The target is an HTH marR-type domain-containing protein.

Target sequence: MANSGQEPVVLTHLKMVEHLAKRIGDEHLKQIGLTQSQADVIILLAHESDKVFHQRDIERALNYTNPTVTGLLNRLEQKDFIVRQVDPDDSRARIIKLTDAALDVLEEIYRSIRQTEQMILEGFSKEEMDILMPFMSRMAKNALRHV

Starting binder sequence: PLLTQRERDGPLAFYAMAFRLLLKLLDKAAARERRGVDDEEEREEQRPAPEVVQRGIEAFDAYAEDYRRQ

All structures and outcomes described here are computed predictions, and none comes from an experiment.

The first trial makes two replacements in the starting binder, p.Phe14Tyr and p.Phe60Asn, and is predicted to diminish binding greatly. Phe14 originally rests against the target's Ile43, His47 and Glu48, and Phe60 against its Met133, Met136 and Ser137. The variant cannot be placed reliably, so its contacts are unknown. Added polarity at these largely nonpolar contacts may be responsible, but the two effects cannot be separated here. The starting design remains the current lead.

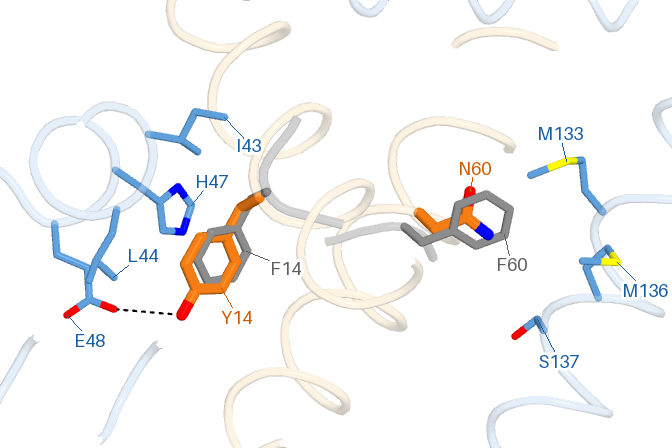
Replacements p.Phe14Tyr and p.Phe60Asn, old side chains gray and new orange, with target Ile43, His47, Glu48, Met133 and Met136 in blue. Dashes in these pictures mark polar contacts in a single prediction; only those that persist from model to model count as bonds in the text.

Next, p.Pro11Asn and p.Lys24Arg, both in the binder's first helix, are predicted to boost binding. Pro11 only grazes target His47, whereas Asn11 hydrogen-bonds to it. Lys24 hardly reaches target Tyr64, while Arg24 lies against it and hydrogen-bonds to the backbone of neighbouring Leu62 and Asn63. Either new side chain could help by engaging polar groups, and both are carried forward.

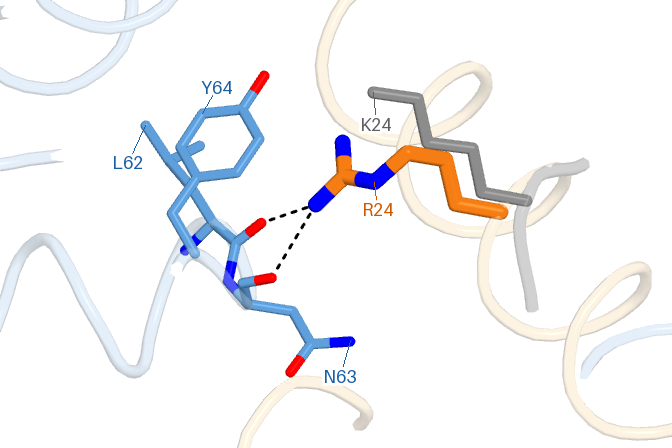
Replacement p.Lys24Arg beside target Leu62, Asn63 and Tyr64.

Combining p.Leu25Phe with p.Ala64Val is predicted to destabilize the complex severely. Leu25 touches target Val147, but Phe25 finds no lasting partner, while position 64 keeps its contact with target Met133. Elsewhere, the binder's Phe14 and Met17 lose target Ile43, and its Leu22 loses target Ala143. Extra bulk may shift how the helices sit, and the pair is dropped.

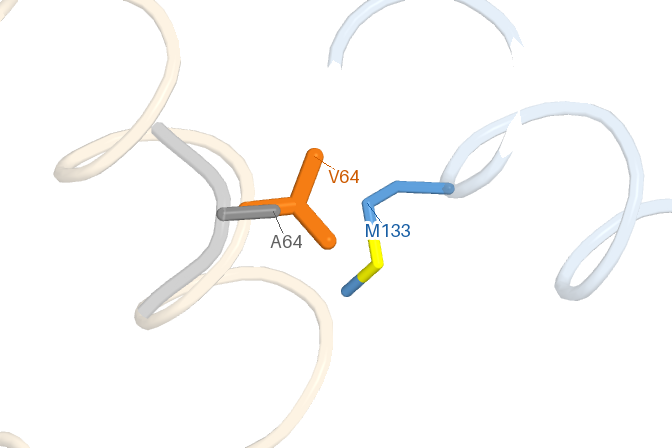
Replacement p.Ala64Val next to target Met133.

For p.Ala13Ser with p.Phe14Asp, the predicted effect is strongly negative. In the current lead, Ala13 nestles against target Ile43 and Tyr110, and Phe14 covers target Ile43, Leu44, His47 and Glu48. No dependable arrangement emerges for the variant. Plausibly, polar side chains suit this patch poorly, especially an aspartate near the acidic Glu48. Neither is kept.

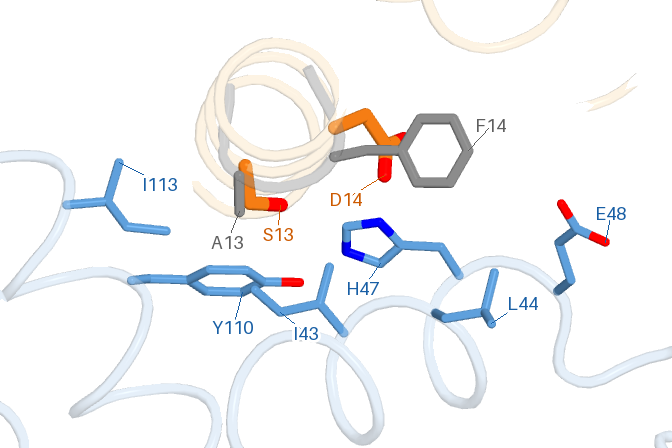
Replacements p.Ala13Ser and p.Phe14Asp among target Ile43, Leu44, His47, Glu48 and Tyr110.

The trial of p.Asp9Leu and p.Asp61Ser is predicted to diminish binding sharply. Leu9 still meets target Tyr110 and Arg114 but cannot form the aspartate's salt bridge to that arginine. Ser61 merely brushes target Ser137, giving up a hydrogen bond to it and a salt bridge to target Lys141. Removing a charge pair from each helix at once may be too costly, even if neither is essential alone. Both aspartates stay.

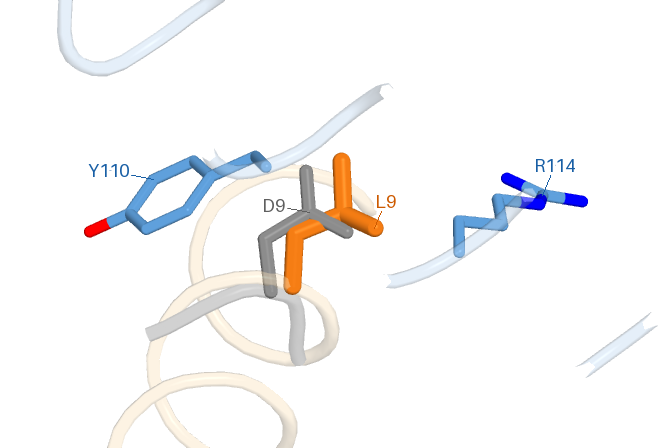
Replacement p.Asp9Leu with target Tyr110 and Arg114.

Together, p.Arg6Ile and p.Arg68Gly are predicted to destabilize the complex. Position 6 skims target Tyr110 before and after, and the backbone hydrogen bond from position 68 to target Lys126 survives, so the contacts do not explain the result. Glycine's tendency to loosen helices is one possible cause. The current lead is unchanged.

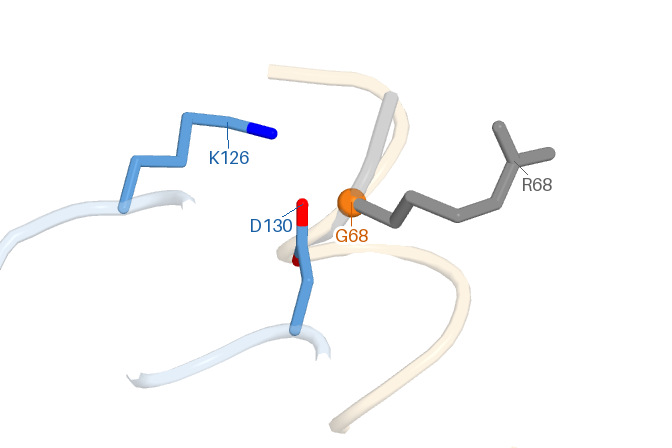
Replacement p.Arg68Gly near target Lys126 and Asp130.

With p.Ala16Leu and p.Glu45Arg, the predicted effect is positive. Ala16 has no stable partner, whereas the longer Leu16 reaches target Ile113. In the second helix, Arg45 gains only a glancing contact with target Arg60. The binder's Leu21, Leu22 and Leu25 also settle against target Leu62, Leu144 and Asn63, respectively. Broader packing may explain the gain, though neither replacement is tested alone. Both join the current lead.

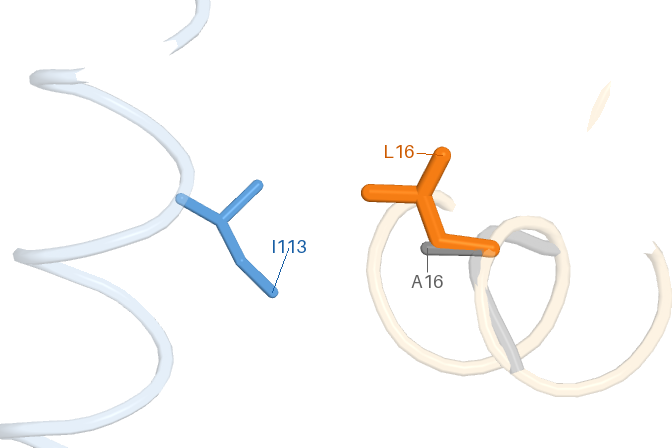
Replacement p.Ala16Leu beside target Ile113.

On its own, p.Pro50Val is predicted to stabilize the complex. Pro50 sits against target Val147, while Val50 only skirts that residue and Leu144. Binder Asp9 gains packing with target Arg114, but binder Met17 loses target Ile43 and Leu44. These contacts offer no clear explanation, although removing a proline might let the second helix sit more comfortably. Val50 is carried forward.

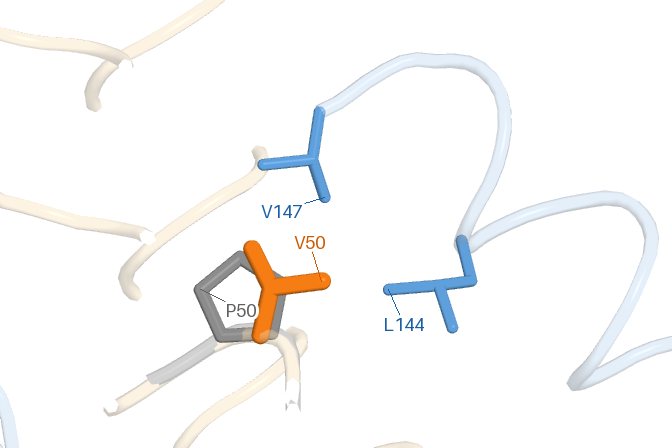
Replacement p.Pro50Val near target Leu144 and Val147.

Pairing p.Leu26Ile with p.Arg68Gln leaves predicted binding about the same. Leu26 lies against target Ala143, His146 and Val147, a patch that Ile26 scarcely reaches. Gln68 keeps the backbone bond to target Lys126 but loses target Asp130. New packing by the binder's Met17 and Leu22 may compensate. The pair is not adopted.

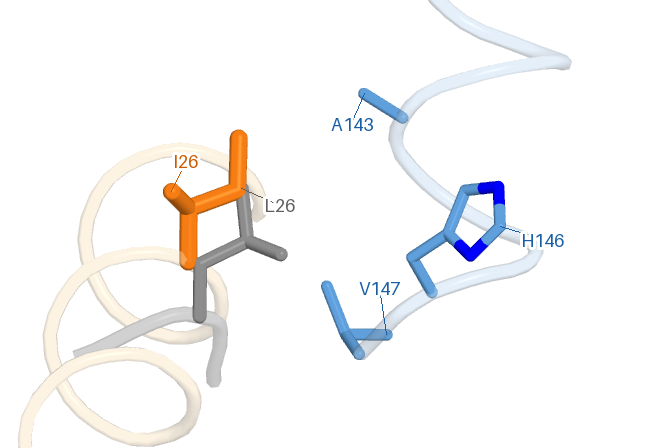
Replacement p.Leu26Ile with target Ala143, His146 and Val147.

The predicted effect of p.Tyr15Trp plus p.Leu16Ala is neutral. Trp15 leans on target Ala140, which the tyrosine only approaches, while returning to Ala16 removes the contact with target Ile113. One nonpolar contact may offset the other, and the current lead stands.

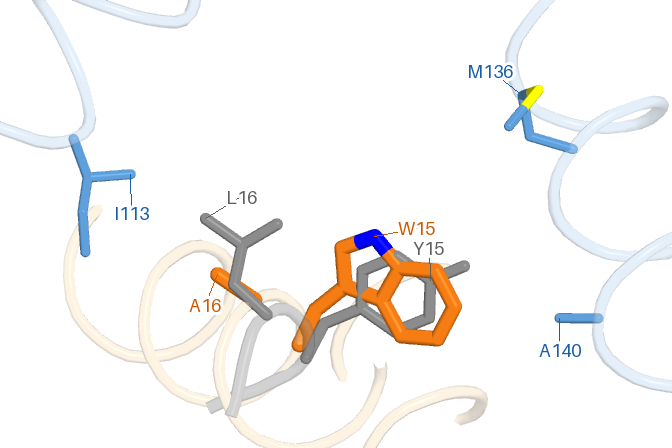
Replacements p.Tyr15Trp and p.Leu16Ala with target Ile113, Met136 and Ala140.

Introducing p.Arg24Asn and p.Asp61Asn makes little difference to predicted stability. In the current lead, Arg24 hydrogen-bonds to the target's Tyr64 and Leu62 backbone; Asn24 bonds to target Asn63 instead. Asn61 retains the hydrogen bond to target Ser137 without the salt bridge to Lys141, suggesting that this charge pair is dispensable here. Neither is retained.

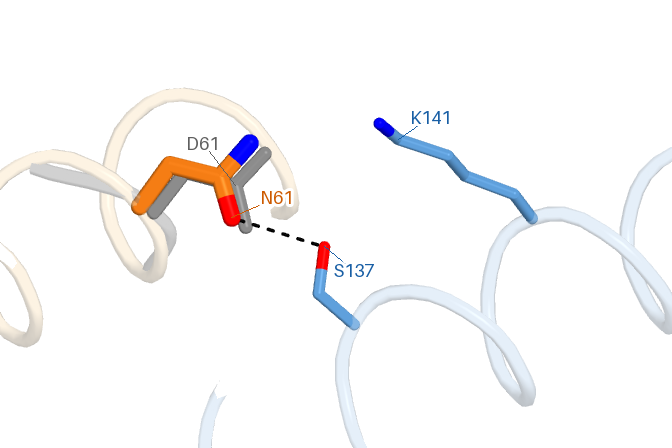
Replacement p.Asp61Asn beside target Ser137 and Lys141.

Tried alone, p.Asp61Met has no appreciable predicted effect. Methionine makes only faint contact with target Ser137 and Lys141, losing both the hydrogen bond and the salt bridge. Those bonds therefore seem to add little while the remaining interface is intact, perhaps because water competes for the same groups. The current lead keeps Asp61.

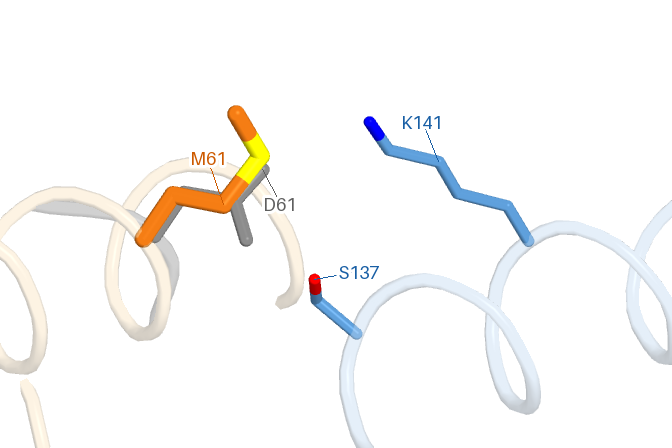
Replacement p.Asp61Met beside target Ser137 and Lys141.

After p.Leu21Ser and p.Arg68Ile, predicted binding holds steady. The small Ser21 loses leucine's close fit against target Leu62. Ile68 preserves the contacts with target Lys126 and Asp130 and adds one with Pro134. A loss on one helix may balance a gain on the other, or both may be minor. The pair is set aside.

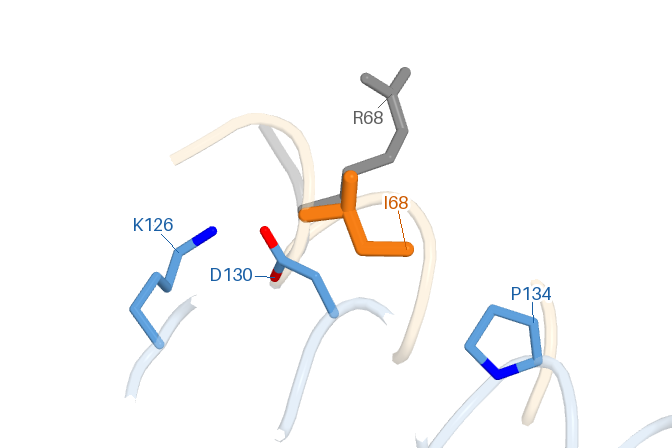
Replacement p.Arg68Ile with target Lys126, Asp130 and Pro134.

A trial of p.Leu16Phe and p.Arg24Met is predicted to leave the complex about as stable as before. Phe16 keeps target Ile113 and extends to Glu117. Met24 gives up arginine's hydrogen bonds but lies along target Asn63 and Tyr64, so packing may substitute for polar bonding at this loop. The current lead stays.

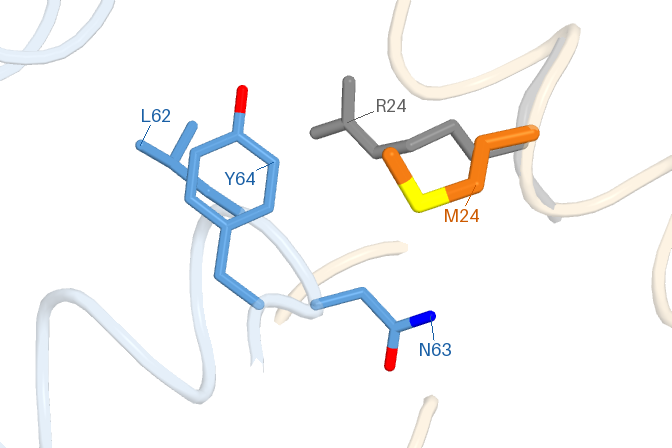
Replacement p.Arg24Met near target Leu62, Asn63 and Tyr64.

For p.Gln5Glu with p.Arg69Ala, the predicted effect is negligible. Gln5 just reaches target Arg114, and Glu5 forms no persistent contact despite its complementary charge. Position 69 has no regular partner in either form. Both positions appear peripheral, and neither replacement is taken up.

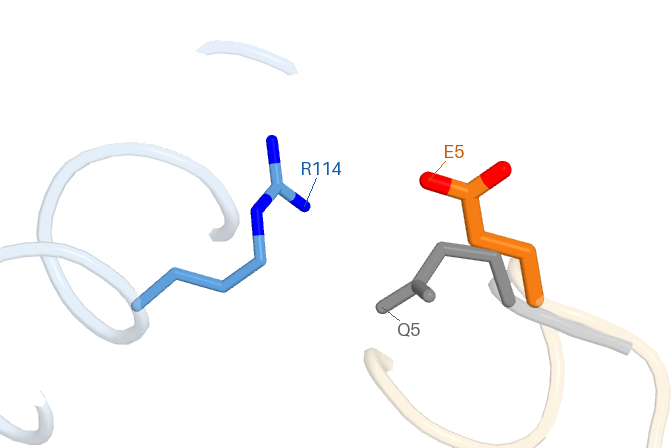
Replacement p.Gln5Glu with target Arg114.

Making p.Leu22Met and p.Arg68His is predicted neither to boost nor to diminish binding. Met22 keeps target Ala143 and Leu144 and adds Ala140. His68 maintains arginine's contacts and gains a hydrogen bond to target Asp130. Extra contacts evidently need not improve a prediction, and the current lead is retained.

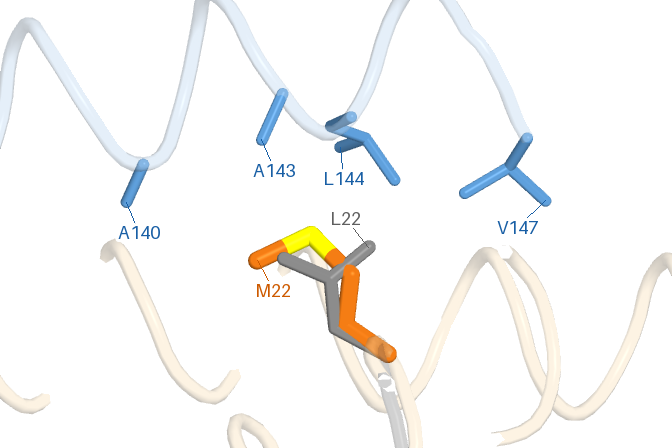
Replacement p.Leu22Met among target Ala140, Ala143, Leu144 and Val147.

With p.Leu16Tyr and p.Met17Leu, predicted stability is essentially unchanged. Tyr16 stays against target Ile113 and hydrogen-bonds to Glu117. Leu17 adds target Ile43 and Leu44 to methionine's partners, Asp40 and Leu62. Binder Arg24, however, loses its hydrogen bond to target Tyr64, possibly offsetting these gains. Neither replacement is carried forward.

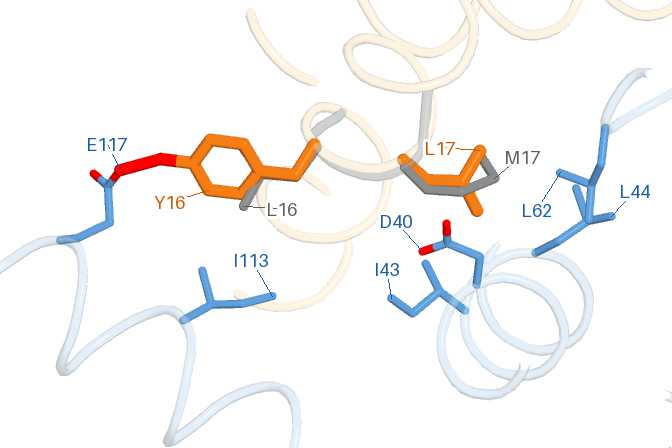
Replacements p.Leu16Tyr and p.Met17Leu with target Asp40, Ile43, Leu44, Leu62, Ile113 and Glu117.

The combination of p.Asp9Asn and p.Phe14Tyr has a neutral predicted effect. Asn9 stays against target Tyr110 but loses the salt bridge to Arg114. Tyr14 preserves phenylalanine's contacts and adds a hydrogen bond to target Glu48. Its tolerance here points to p.Phe60Asn as the likelier cause of the first trial's decline, although the surrounding sequence differs. The pair is not adopted.

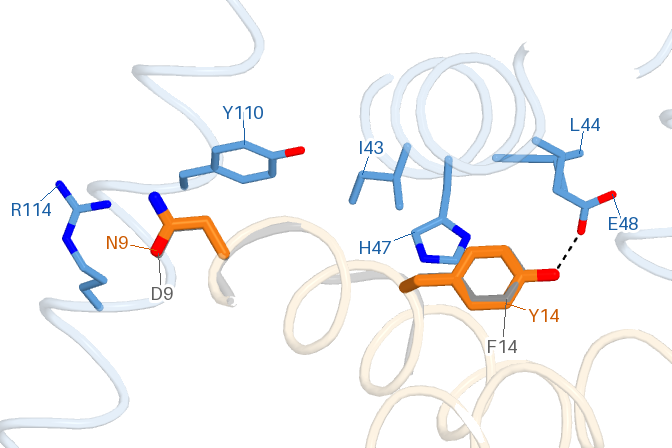
Replacements p.Asp9Asn and p.Phe14Tyr with target Ile43, Leu44, His47, Glu48, Tyr110 and Arg114.

The best design overall carries p.Pro11Asn, p.Ala16Leu, p.Lys24Arg, p.Glu45Arg and p.Pro50Val, which together are predicted to boost binding greatly over the start.

Final binder sequence: PLLTQRERDGNLAFYLMAFRLLLRLLDKAAARERRGVDDEEERERQRPAVEVVQRGIEAFDAYAEDYRRQ

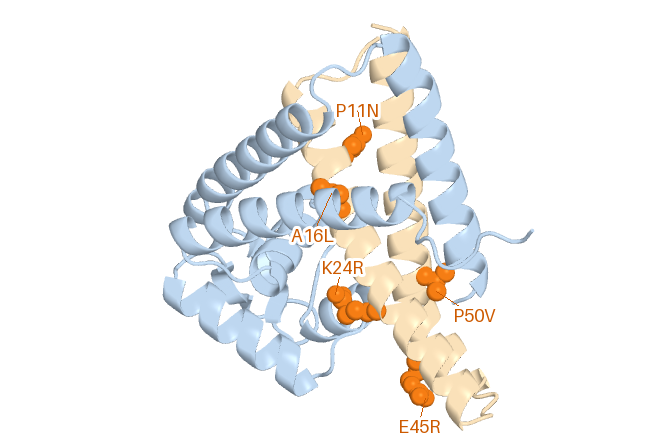
The whole final complex, with the target pale blue, the binder pale orange and side chains that differ from the start as orange spheres.

Against this target, the predictions favor broad nonpolar contact from both binder helices. On the first, that means an aromatic ring at position 14 over target Ile43, Leu44 and His47, alanine at 13, and aliphatic side chains at 22, 25 and 26 along target Ala143 to Val147. On the second, Phe60, a small Ala64 and Tyr67 gather around target Met133. The favored additions are Asn11 with Arg24, which hydrogen-bond to target His47 and the Leu62 to Tyr64 stretch; Leu16 against target Ile113, introduced with Arg45; and valine in place of proline at 50.

Binder positions 16, 24, 61 and 68 accept varied side chains, and either salt bridge from Asp9 or Asp61 appears expendable while the other remains. The predictions disfavor losing both bridges, placing small polar residues at 13, 14 and 60, adding bulk at 25 and 64, and combining isoleucine at 6 with glycine at 68, although each of these cautions rests on paired replacements.